Recognition of a RidA family protein by a nanobody

The target is a RidA family protein: MDKKAIIPPDRQSYYSDWHFAPAILSGGFLFVSGCTGASPDGSLPRSPEAQVRQAFANVGTVLAEAGADFGDVVEMTSYHVGLLDHLDLFRRVKDDYIAEPYPAWTAIGVSELAAPGALIEIRVTAKQPSNR

The starting binder is a nanobody: QVQLQESGGGLVQAGGSLRLSCAASGTTDDILYMGWYRQAPGKERELVASIFSDGATIYADSVKGRFTISRDNAKNTVYLQMNSLKPEDTAVYYCAVLPSDTDTDSDDDPYWGQGTQVTVSS

A model of the two together, with the target as the first chain:
Amino acid sequence: MDKKAIIPPDRQSYYSDWHFAPAILSGGFLFVSGCTGASPDGSLPRSPEAQVRQAFANVGTVLAEAGADFGDVVEMTSYHVGLLDHLDLFRRVKDDYIAEPYPAWTAIGVSELAAPGALIEIRVTAKQPSNR
Amino acid sequence: QVQLQESGGGLVQAGGSLRLSCAASGTTDDILYMGWYRQAPGKERELVASIFSDGATIYADSVKGRFTISRDNAKNTVYLQMNSLKPEDTAVYYCAVLPSDTDTDSDDDPYWGQGTQVTVSS
């Protein structure tokens, strides 16, 4: 099998109950499912900056489970409720976590996300790190 | 308003260690995010390490394996243990804090400390 689920310990319910993997390792790439700003216990911060920062933290947790980090990200798509209201904020936070060489990036405005109240969802594809 | 006090900076020789502390006061809200940033002369402020209320941590590549961030929720205090210090770690280190229940419509910025100098001599 050249398809492996990557499941952080505190994300098991995504796999067991919602029937999706936090990430899939296949073909030398990590395909990370979209992360909102919700904590693993389901709580969602009210402020936009808190949601964006938690969304990056959630992506980071999934990457780390596979031995990767943000430096391995080659492509990112961000989904925004109220994109034009929050884009500058998102870019400032992104600069804390995303460094050169920068990944490909698409930002898309949407009417809503599956998690009620979520303003942001971040999906990435990362290169599987060589032996570290 | 949240007030932050950094401490623990100073002069240390390369290879040495320092432990920074940042205590937050003036809030009853839980704190979602605590982070350490640094700014060397002539450079932009950069994230060093961050820790979230759920325990998630993120480190800059340049400090991974040498620095450890931790927090004490009872004291609203974040720590940065800095080991194997290098001259390029010389900077003013700033604490940043974002409470969980900020005024969502009017305040998207974290609170910032005044900074503590770390100087690593060769």

Residues are numbered sequentially along each chain, not by an antibody scheme. The site comprises a target loop carrying Arg46 and Ser47, a helix presenting Glu49, Ala50, Arg53 and Gln54, and a further helical surface around Arg92 and Asp96. The nanobody meets it with all three CDR loops and part of its framework. Structures and effects on binding alike are computational judgments about a modelled interface, not measurements. Each step mutates the reference, the best design so far.

The first step combines D54Y in CDR2 with D101W in CDR3. Asp54 rests against target Pro40 and hydrogen-bonds to Gln54, while Asp101 forms a salt bridge with target Arg46. Applied to the reference, the pair is predicted to disfavor binding strongly. No reliable pose emerges, perhaps because bulky rings cannot stand in for small carboxylates with polar partners.

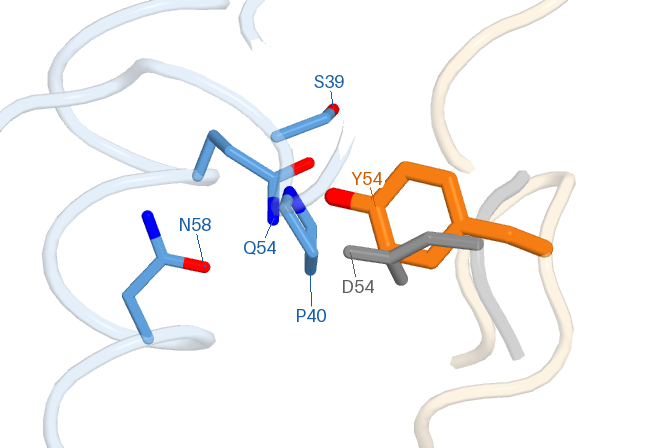
D54Y laid onto the reference pose near target Pro40 and Gln54, with the old side chain gray, the new one orange and target residues blue. The close-ups each come from a single predicted structure, whose polar contacts are dashed; the text follows the consensus of the predictions, so the two can differ.

Next come S50A and T104S. Ser50 in CDR2 grazes target Tyr97, and Thr104 in CDR3 lies against target Arg46 and Ser47. Relative to the reference, the mutations make the nanobody a better predicted binder, and both are carried forward. Ala50 has no persistent contact, and Ser104 only brushes target Pro48. The framework gives up some packing, but its Asp61 no longer sits close to target Asp69, so reduced repulsion may contribute.

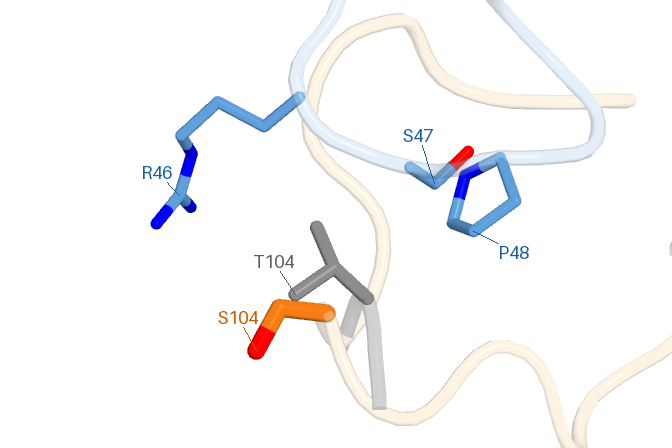
T104S beside target Arg46, Ser47 and Pro48.

D101G and D109N remove two CDR3 charges, one paired with target Arg46 and the other near the like charge of target Glu49. Following these mutations, the target is expected to be bound worse than by the reference. Both new residues make only glancing contacts. Losing the salt bridge probably outweighs any relief of repulsion.

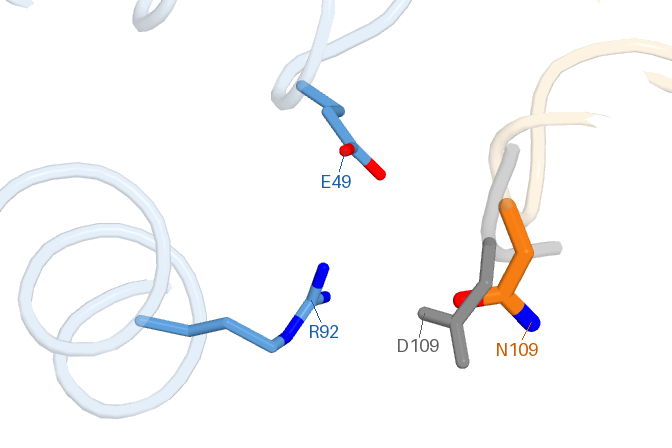
D109N with target Glu49 and Arg92.

The next step pairs L98M with S104G in CDR3. Leu98 sits against target Glu49 and Ala50, and Ser104 skims target Pro48. Applied to the reference, the pair strongly disfavors modelled binding. Met98 keeps the same partners, and Gly104 lightly touches target Arg46 through Pro48. The contacts do not explain so large a loss.

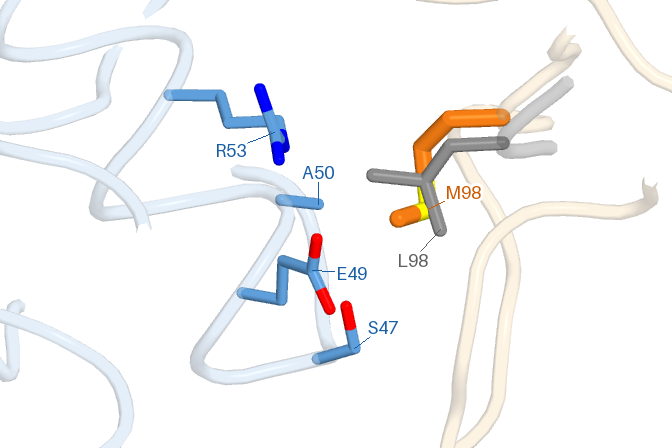
L98M among target Glu49, Ala50 and Arg53.

S106T and P110D alter CDR3 where Ser106 grazes target Pro48 and Pro110 leans on target Glu49. Relative to the reference, they yield a far poorer predicted binder. The variant cannot be placed with confidence. Another carboxylate near Glu49, in an already acidic loop, is a plausible cause.

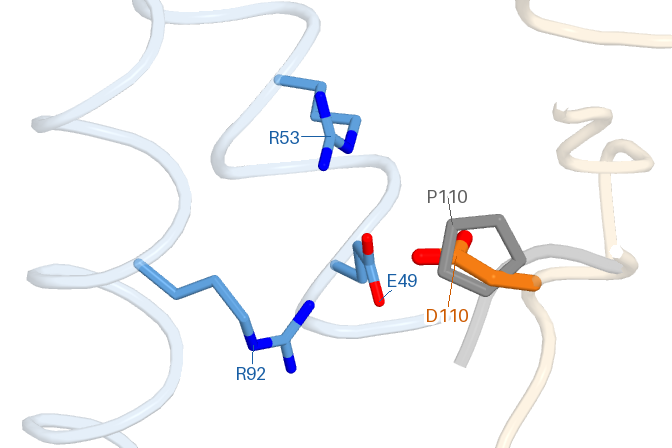
P110D laid onto the reference pose near target Glu49, Arg53 and Arg92.

T102V and P110S replace Thr102, which hydrogen-bonds to target Ser47, and the same proline against target Glu49. Following these mutations, the target is predicted to be bound better, and the variant becomes the reference. Val102 makes only light contact, but Ser110 hydrogen-bonds to Glu49 through both side-chain and backbone interactions. Binder Asp107 also gains a hydrogen bond to target His86, packing against Leu89 and a backbone hydrogen bond with Arg92. A small hydroxyl donor plausibly suits the glutamate and lets the loop settle, though neither mutation is tested alone.

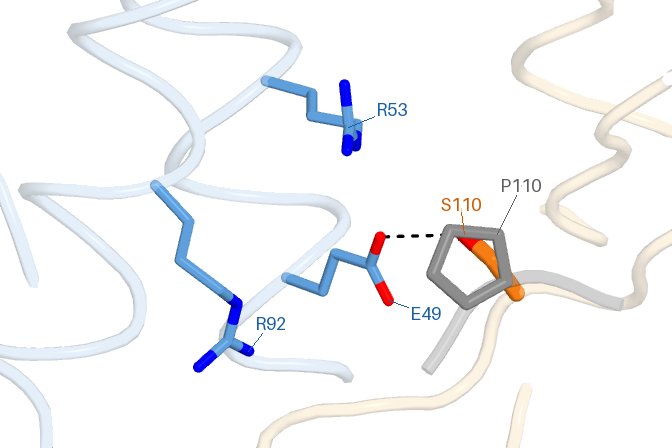
P110S with target Glu49, Arg53 and Arg92.

D101G and S110F change the salt-bridge partner of target Arg46 and the new hydrogen-bond partner of target Glu49. Applied to the reference, they are computed to disfavor binding strongly. Gly101 scarcely reaches Arg46, while Phe110 lies against Glu49 and Arg53 without hydrogen bonding. Binder Asp54 and Asp107 also lose their bonds to target Gln54 and His86. Aromatic packing seems a poor substitute for these polar interactions.

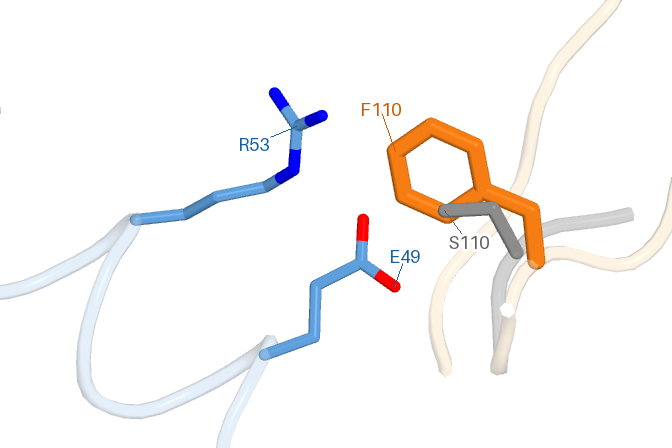
S110F beside target Glu49 and Arg53.

V102L and D103Q follow. Val102 brushes target Arg46 and Ser47, and Asp103 has no lasting contact. Relative to the reference, the result is an equivalent predicted binder, and it is not adopted. Leu102 remains peripheral, while Gln103 rests on Arg46. These positions appear to tolerate some variation.

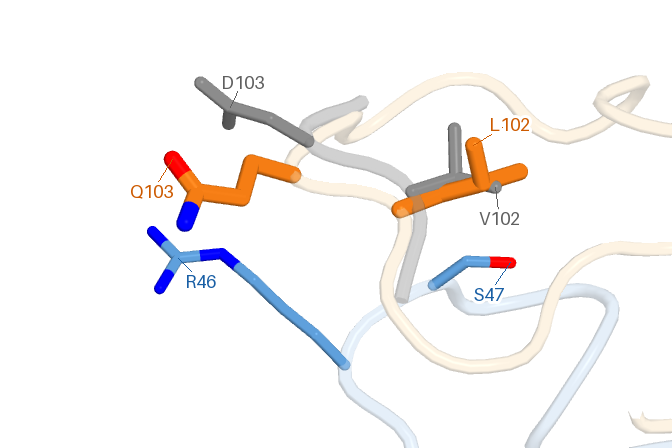
V102L and D103Q near target Arg46 and Ser47.

L98M is now combined with D101N, changing the leucine against target Glu49 and Ala50 and the aspartate paired with target Arg46. Following these mutations, the target is expected to be bound far worse than by the reference. Met98 retains its neighbors, and Asn101 hydrogen-bonds to Arg46, but binder Asp107 and Ser110 lose some of their contacts. A neutral amide may not replace the charge, and flexible methionine may support the loop less well than branched leucine.

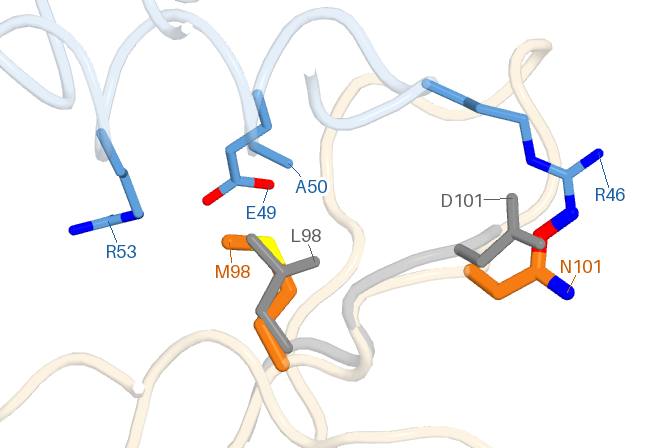
L98M and D101N with target Arg46, Glu49 and Ala50.

D108F and D109M replace two aspartates near target Glu49. Asp109 also hydrogen-bonds to target Ser47 and makes a backbone hydrogen bond with Glu49. Applied to the reference, the pair strongly disfavors predicted binding. Both new residues merely graze Glu49, and CDR2 loses contacts with target Gln54. The lost hydrogen bonds apparently matter more than the repulsion removed.

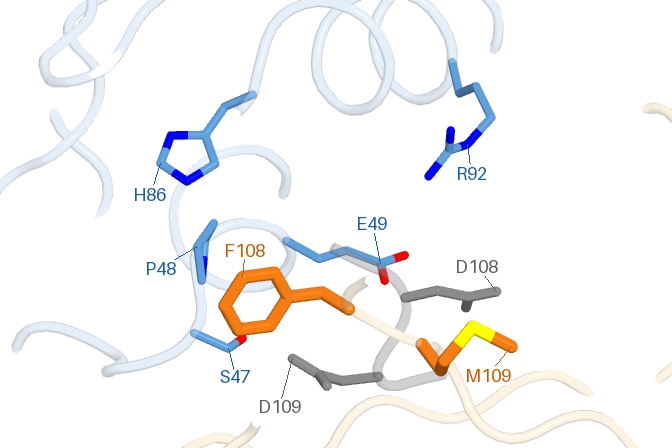
D108F and D109M near target Ser47, Glu49 and Arg92.

L98K and D107Y change Leu98, against target Glu49 and Ala50, and Asp107, which engages target His86, Leu89 and Arg92. Relative to the reference, they make a far poorer binder in the computation. No dependable pose results. Burying a lysine or crowding the aspartate's site with a ring could each be responsible.

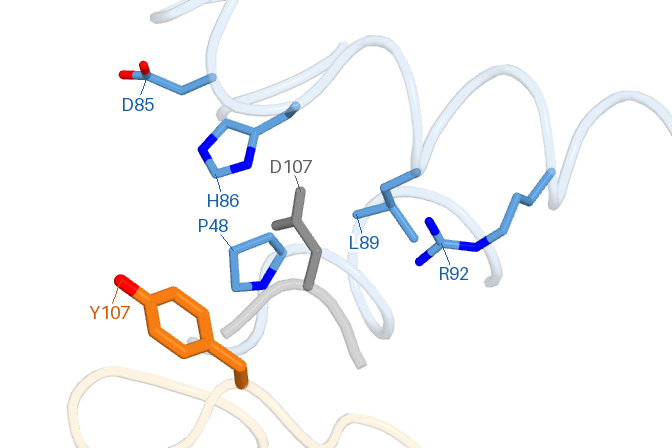
D107Y laid onto the reference pose near target His86, Leu89 and Arg92.

The next step brings L32E and S106A. Leu32 in CDR1 covers target Ala50, while Ser106 skims target Pro48. Following these mutations, the target is predicted to be bound far worse than by the reference. The pose is uncertain, but a carboxylate is probably ill suited to the alanine's nonpolar surface.

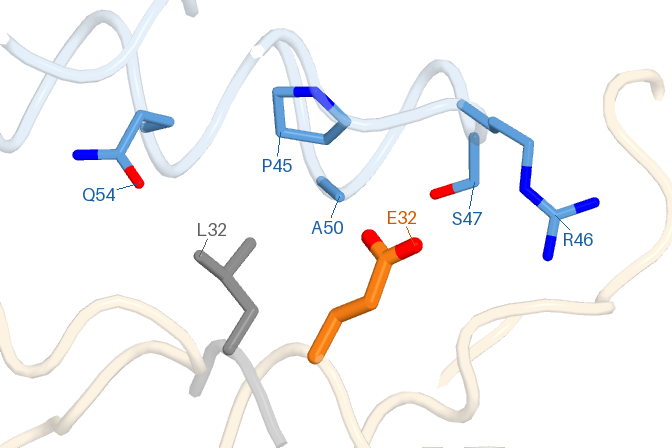
L32E near target Pro45, Ala50 and Gln54.

D101Y and S110G again replace the polar partners of target Arg46 and Glu49. Applied to the reference, they strongly disfavor computed binding. Tyr101 lies against Arg46 without a charge pair, Gly110 hardly meets Glu49, and binder Asp107 loses its bond to target His86. The missing salt bridge and hydrogen bonds are the likely cost.

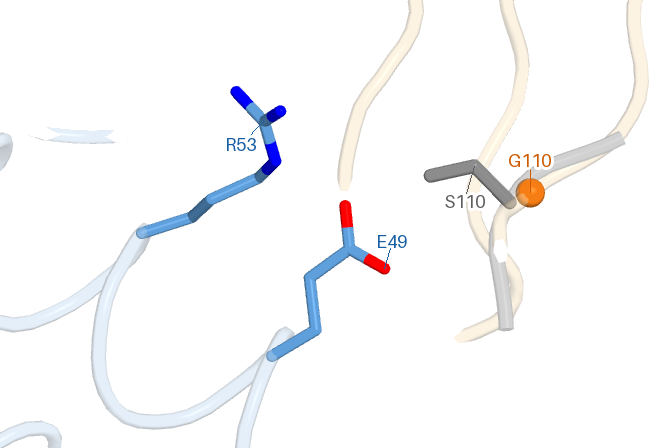
S110G beside target Glu49 and Arg53.

Y33S and V102I come next. Tyr33 in CDR1 both lies against target Arg53 and hydrogen-bonds to it, whereas Val102 only brushes target Arg46 and Ser47. Relative to the reference, the variant is a far poorer predicted binder. Its placement is unresolved. Since leucine is tolerated at binder position 102, suspicion falls on the shortening of Tyr33.

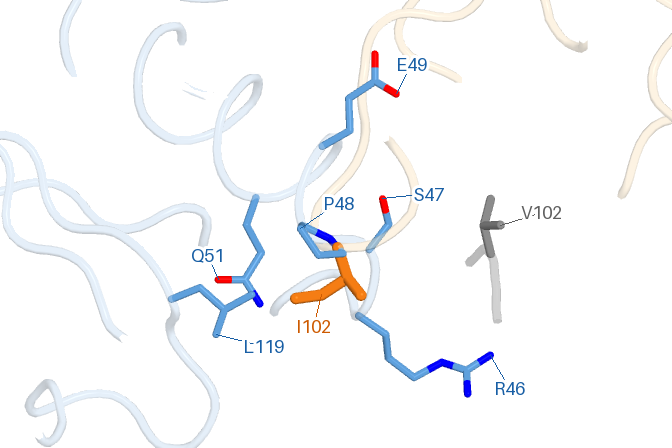
V102I laid onto the reference pose near target Arg46 and Ser47.

D101K and D103L replace the aspartate paired with target Arg46 and a nearby one with no regular partner. Following these mutations, the target is expected to be bound far worse than by the reference. Lys101 holds no stable contact, and Leu103 only grazes Arg46. Charge reversal probably turns attraction into repulsion.

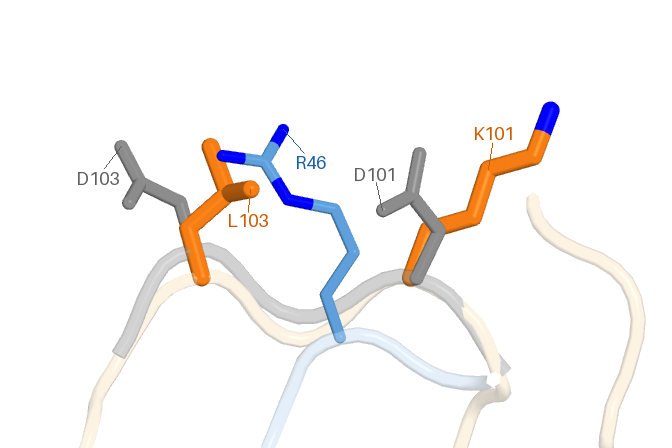
D101K and D103L with target Arg46.

V102T and D109N alter the valine at the edge of the target loop and the aspartate bonded to target Ser47 and Glu49. Applied to the reference, the pair is predicted to be binding-neutral, and it is not kept. Thr102 makes light contact, while Asn109 retains the backbone bond to Glu49 and sheds both the Ser47 bond and the repulsion. These effects may cancel, which points to D101G in the earlier loss with D109N.

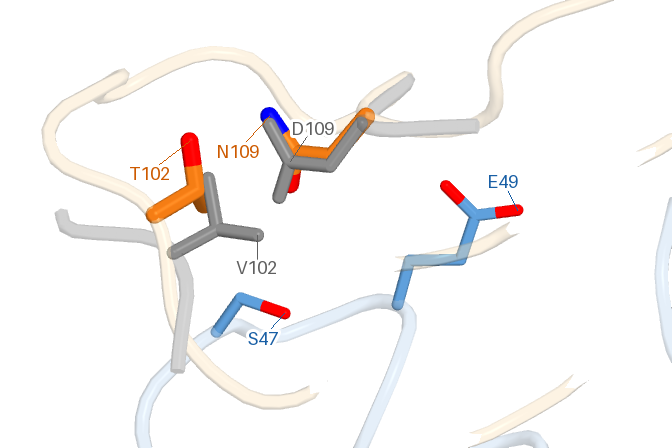
D109N and V102T near target Ser47 and Glu49.

D101S and D103S again change the partner of target Arg46 and the unengaged Asp103. Relative to the reference, they make a poorer predicted binder. Ser101 has no sustained contact, and Ser103 just reaches Arg46, again suggesting that the charge pair matters.

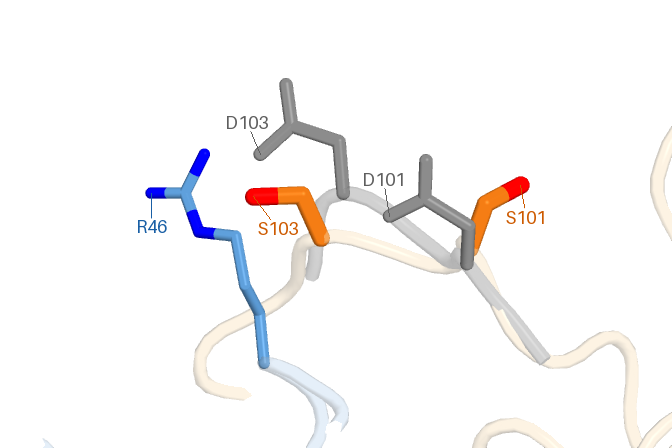
D101S and D103S with target Arg46.

The best design overall carries S50A, T102V, T104S and P110S. Its interface is modelled with confidence, and it is predicted to bind far better than the starting nanobody.

Its sequence is: QVQLQESGGGLVQAGGSLRLSCAASGTTDDILYMGWYRQAPGKERELVAAIFSDGATIYADSVKGRFTISRDNAKNTVYLQMNSLKPEDTAVYYCAVLPSDVDSDSDDDSYWGQGTQVTVSS

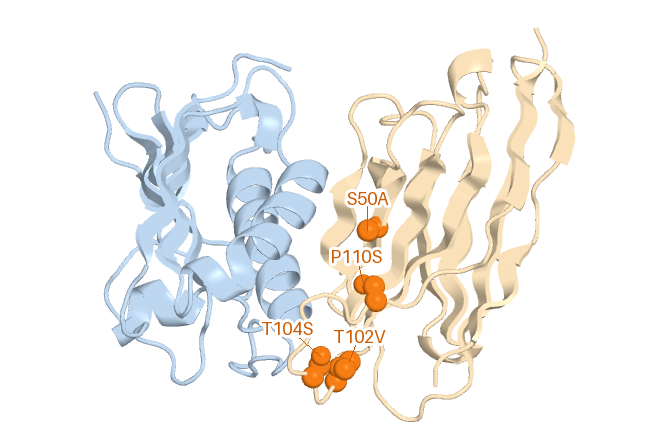
The final complex, with the target pale blue, the binder pale orange and the side chains that differ from the start as orange spheres.

For this target, the predictions favor a carboxylate at binder position 101 facing target Arg46. Every variant lacking it fares worse, although each carries a second mutation. They also favor a small hydrogen-bond donor at 110 facing target Glu49, aspartate at 107 near target His86 and Arg92, and aspartate or asparagine at 109. Leucines at 32 and 98 cover target Ala50, Tyr33 engages target Arg53, and Asp54 bonds to target Gln54. Binder Tyr37, Phe52 and Lys64 supply further contacts that no mutation tests.

Small residues suit binder positions 50 and 104 as alanine and serine, and there is some latitude at 102 and 103. The predictions weigh against charges at the leucine positions, another acid at 110, and bulky hydrophobic side chains in place of the polar contacts of CDR3.